Side-chain swaps in a minibinder against a bacterial plasmid stabilization system protein

The target is a bacterial plasmid stabilization system protein.

Target sequence: MSREVVWLPDAVTDLMRLRKFIQEKNPNAAKRAANKIKEGALTLMSNPESGRPVEGLSSFREILIPFGTGNYVLRYREENVTIAVVRVWHSKEERT

Starting binder sequence: PSEPTYVRRVEFYLRKIQMPIDEAARNPKHAATVARKRAQKARLDAAVRRASGRPESERRELFMQLSIAAIRVLSDFILYLMANPN

Every structure and outcome here is predicted, and none comes from a binding measurement.

Trial 1. What does A83S, in the binder's third helix, do to the starting design?

Prediction: Binding is expected to stay about the same, so the start remains the best design so far. Both small side chains only graze target K31 and A34, which may leave the added hydroxyl little to do.

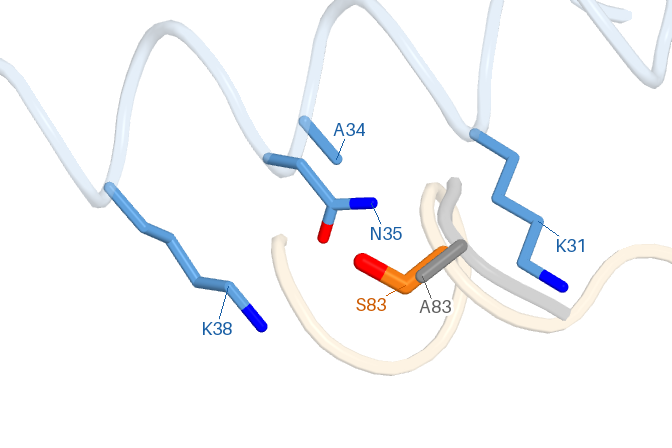
A83S beside target K31, A34, N35 and K38, with the old side chain gray, the new one orange and target residues blue. Each close-up shows one of several predicted models, with close polar atoms joined by dashes; the discussion ignores those that don't recur across predictions.

Trial 2. How does E23W, in the binder's first helix, fare?

Prediction: This swap is predicted to diminish binding and is dropped. Binder E23 forms a salt bridge with target R19, which uncharged tryptophan cannot replace. That loss may be the cause, though the variant's placement is uncertain.

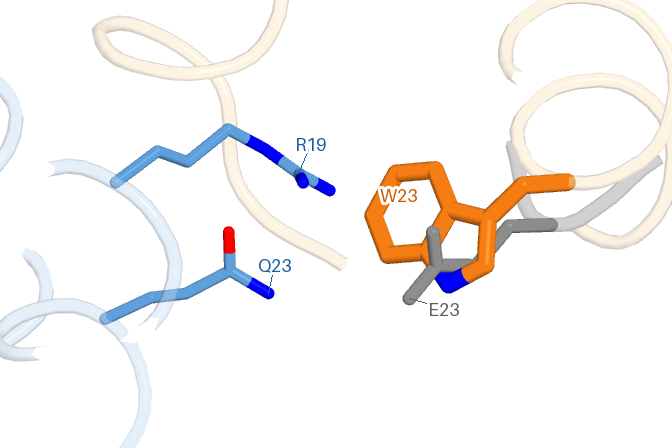
E23W with target R19 and Q23.

Trial 3. What follows from I78Q in the binder's third helix?

Prediction: Glutamine is predicted to diminish binding greatly, so I78 stays. The isoleucine rests against target L15, M16 and R19. The variant cannot be placed reliably, but a polar amide probably suits this largely greasy patch poorly.

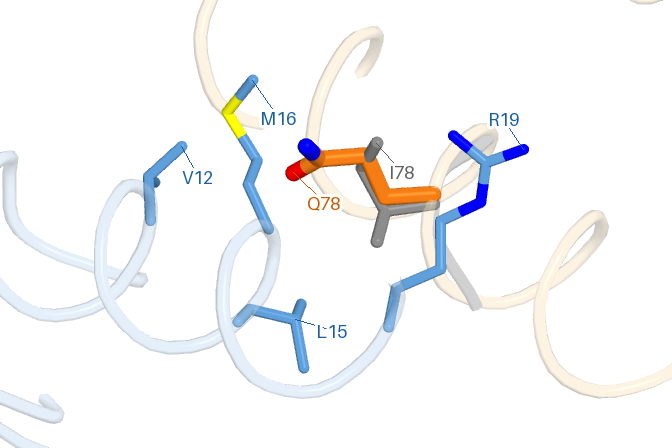
I78Q laid onto the earlier design's pose, with target V12, L15, M16 and R19.

Trial 4. What happens with P20H in the binder's first helix?

Prediction: The swap is predicted to boost binding and joins the best design so far. Proline has no lasting contact with the target, whereas histidine lies against target M16. The added contact may help, as may removing a proline, which lacks the backbone hydrogen used in helical hydrogen bonding.

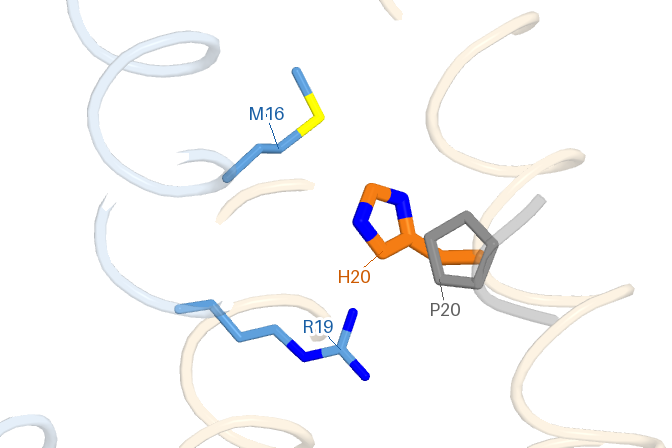
P20H with target M16 and R19.

Trial 5. With H20 in place, what does the binder's third-helix swap L79S do?

Prediction: It is predicted to diminish binding sharply, and L79 is retained. Leucine sits against target A34 and K38, while serine only brushes K38. Contacts appear near the binder's N-terminus, but the salt bridge to target R19 and contacts with target W7 and P27 disappear. Leucine's nonpolar bulk seems to help seat the helix.

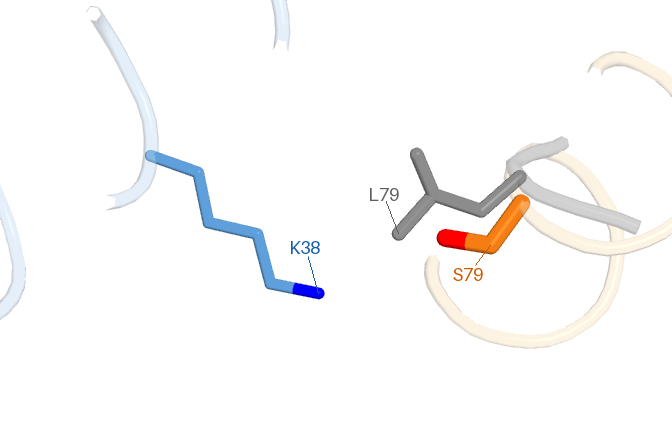
L79S with target K38, the old binder laid onto the new pose.

Trial 6. How does the binder respond to M82E in its third helix?

Prediction: Glutamate is predicted to diminish binding by a wide margin and is discarded. Binder M82 nestles against target R19, A33 and A34, with a backbone hydrogen bond to target K31. No dependable pose emerges for the variant, but burying a charge in mostly nonpolar surroundings is a likely penalty.

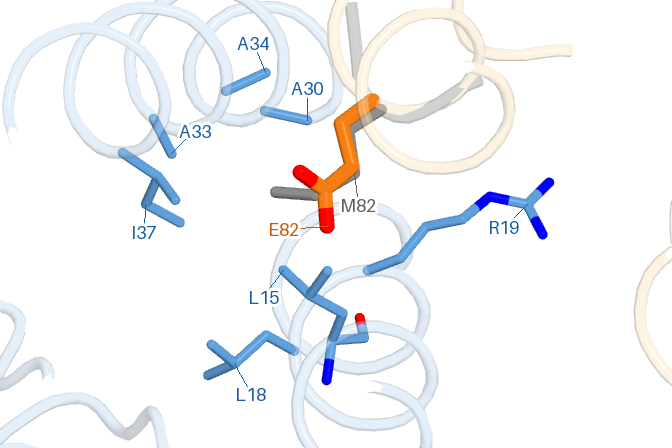
M82E laid onto the earlier design's pose, with target L15, L18, R19, A30, A33, A34 and I37.

Trial 7. What is the effect of S75I in the binder's third helix?

Prediction: Isoleucine is predicted to boost binding greatly, and the best design so far now carries H20 and I75. Both residues touch target W7, but isoleucine offers its ring more nonpolar surface, which plausibly explains the gain. Elsewhere, binder F12 and Y13 gain contact with target V12 and binder M82 with target A30, while binder I78 leaves target M16.

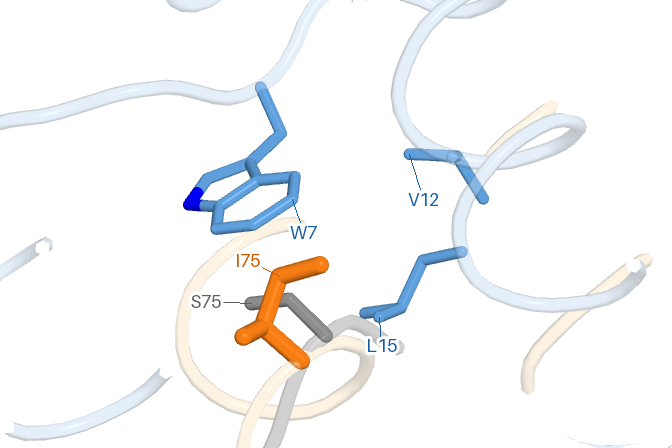
S75I with target W7, V12 and L15.

Trial 8. What does I75V do at the same position?

Prediction: Valine is predicted to diminish binding, so I75 stays. It still meets target W7, and binder R9 gains target P9, but binder Y13 loses target V12. Since valine is one carbon smaller, this site appears to reward size as well as nonpolar character.

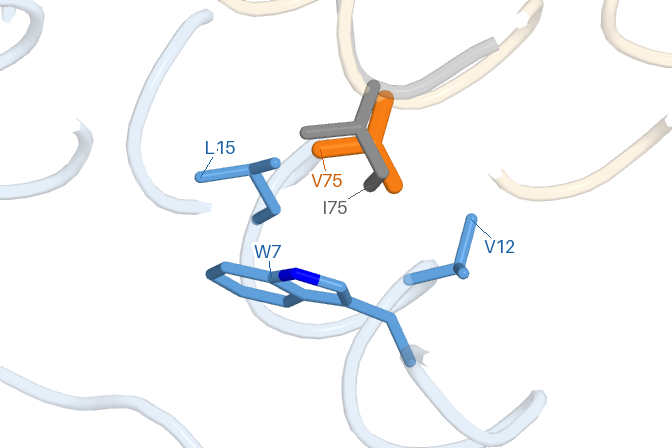
I75V with target W7, V12 and L15.

Trial 9. How does S57E, early in the binder's third helix, compare?

Prediction: Modelled binding is essentially unchanged, and the swap is set aside. Neither residue keeps in touch with the target, so the new charge probably has no partner there.

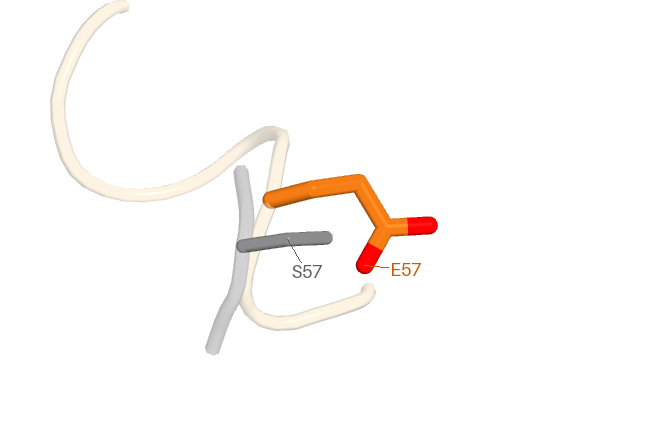
S57E, with no target residue near enough to draw.

Trial 10. What comes of I71N in the binder's third helix?

Prediction: Asparagine is predicted to boost binding and joins H20 and I75 in the best design so far. It keeps isoleucine's contacts with target V6 and W7 and adds a hydrogen bond to the W7 backbone. A polar group probably pays here because the target strand offers it a partner. Binder P1, Y6 and R9 also gain contact with target E79, N80 and P9 respectively, while binder P85 loses target P27.

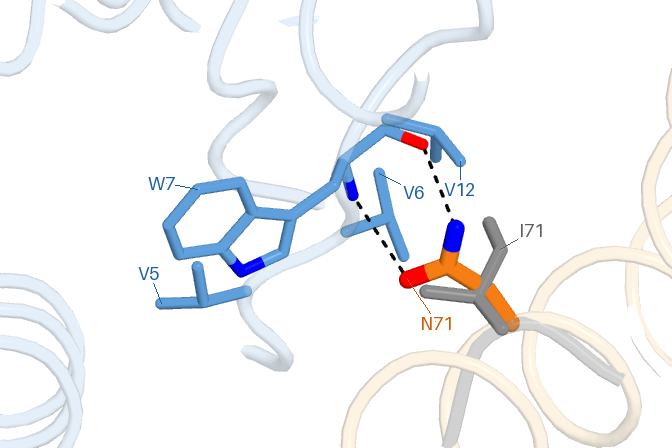
I71N with target V5, V6, W7 and V12.

Trial 11. What does A83Y do near the end of the binder's third helix?

Prediction: Binding is predicted to hold level, so A83 remains. Tyrosine keeps alanine's contact with target K31 and reaches target N35, while binder L79 loses target L15. As with serine earlier, the position seems tolerant.

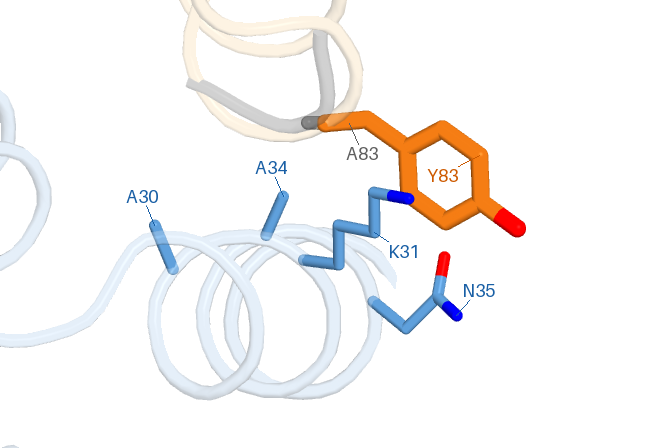
A83Y with target A30, K31, A34 and N35.

Trial 12. How does P4A, early in the binder's first helix, fare?

Prediction: No real change in binding is expected, and P4 stays. Neither residue engages the target consistently, so unlike P20H, this proline replacement brings no new contact.

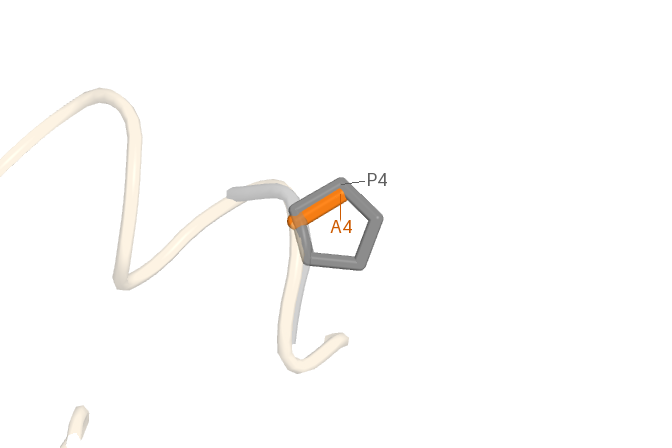
P4A, with no target residue within drawing range.

Trial 13. What happens with M82W in the binder's third helix?

Prediction: Computed binding stays about the same, and M82 is kept. Tryptophan retains contact with target R19, A33 and A34 and extends to target L15, L18, I22, A30, I37 and Y72. A hydrogen bond to the target A30 backbone replaces one to target Q23, and binder L79 loses target L15. The contacts do not explain why such broad packing brings no gain.

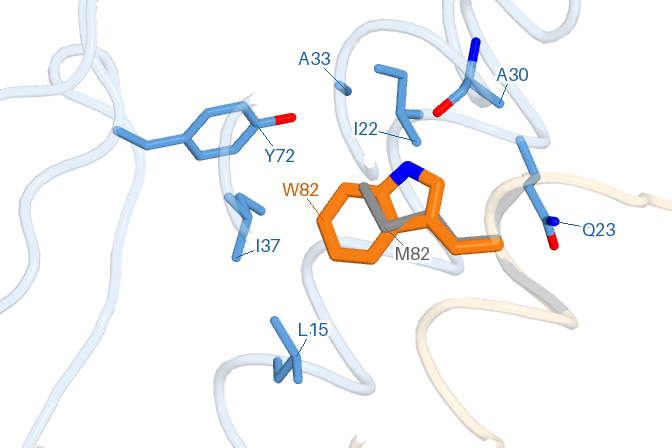
M82W with target L15, I22, Q23, A30, A33, I37 and Y72.

Trial 14. What is the effect of K37V in the binder's second helix?

Prediction: The swap leaves predicted binding much as it was and is not adopted. Neither lysine nor valine holds a target contact, suggesting that this charge matters little to the interface.

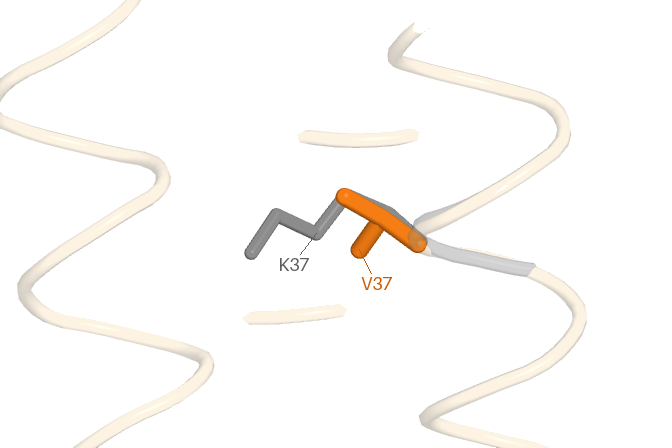
K37V, with no target residue close enough to show.

Trial 15. How does the binder's third-helix swap N71S compare?

Prediction: Serine is expected to bind about as well, so N71 stays. Serine keeps the target V6 contact and the hydrogen bond to the target W7 backbone, although it no longer leans on W7 and nearby contacts shuffle. This supports the hydrogen bond as the useful feature.

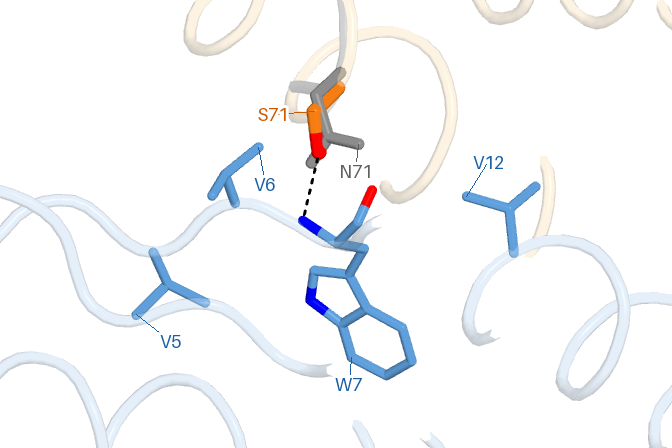
N71S with target V5, V6, W7 and V12.

Trial 16. What does P4E do in the binder's first helix?

Prediction: Binding is predicted to remain similar, and the swap is left out. Glutamate, like proline and alanine here, finds no stable partner on the target.

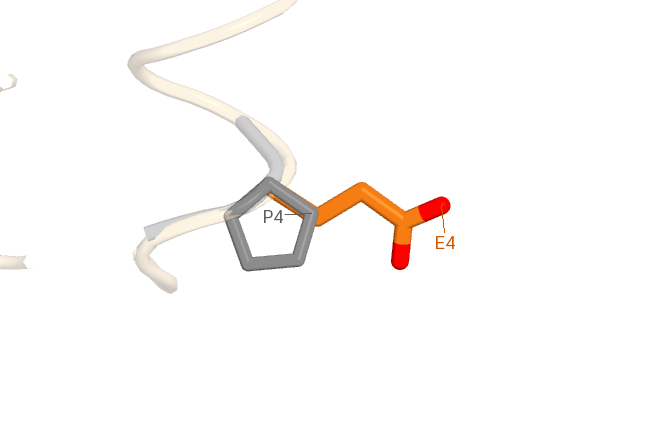
P4E, with no target residue near enough to appear.

Trial 17. What follows from P1M in the binder's N-terminal loop?

Prediction: Expected binding hardly moves, so P1 is retained. Both residues lie against target E79, and methionine's longer nonpolar chain apparently offers that charged neighbor nothing extra.

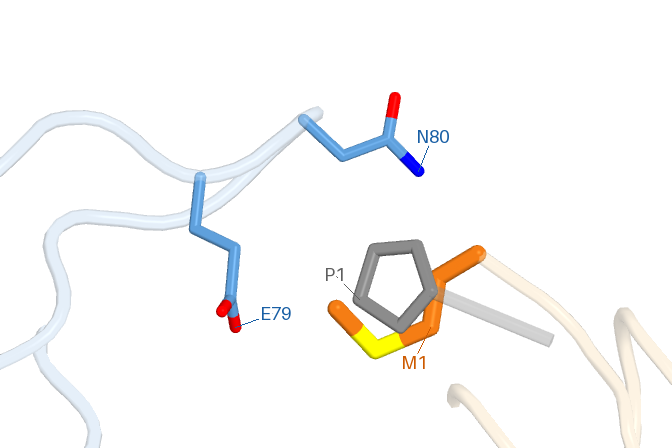
P1M with target E79 and N80.

Trial 18. How does the binder respond to E23Y in its first helix?

Prediction: Modelled binding is about the same, and E23 stays. Tyrosine gives up the salt bridge and only skims target R19, which also loses contact with binder L81. The bridge therefore seems dispensable in this design, so its loss may not fully explain E23W. That swap was tested in the starting design, and the contacts do not settle the difference.

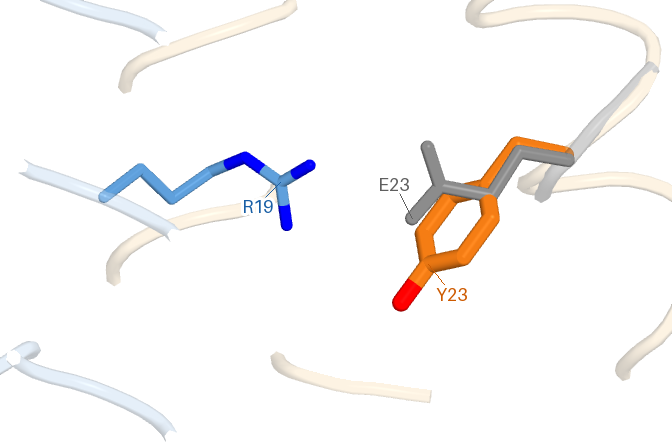
E23Y with target R19.

The best design overall comes from trial 10 and carries P20H, I71N and S75I. Together, these swaps are predicted to boost binding greatly over the start, and the interface is modelled with confidence.

Final binder sequence: PSEPTYVRRVEFYLRKIQMHIDEAARNPKHAATVARKRAQKARLDAAVRRASGRPESERRELFMQLSIAANRVLIDFILYLMANPN

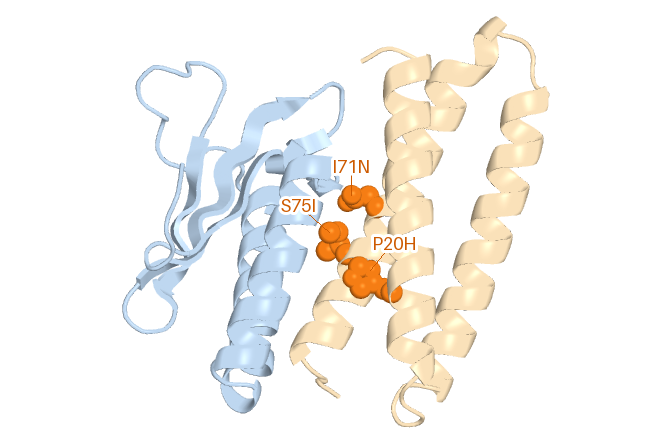
The whole final complex, with the target pale blue, the binder pale orange and side chains that differ from the start as orange spheres.

Against this target, the predictions favor a nonpolar face on the binder's third helix: I75 against target W7, I78 against target L15, L79 against target L15, A34, I37 and K38, and M82 against target R19, A33 and A34. Tryptophan serves about as well at binder position 82. At position 71, they favor a side chain that can hydrogen bond to the target W7 backbone, such as asparagine or serine. On the binder's first helix, they prefer histidine to proline at position 20, beside target M16, while binder E23 pairs with target R19 but can give way to tyrosine.

The predictions argue against serine or valine at binder position 75, glutamine at 78, serine at 79, glutamate at 82 and, at least in the starting design, tryptophan at 23. The swaps tried at binder positions 1, 4, 37, 57 and 83 make little predicted difference.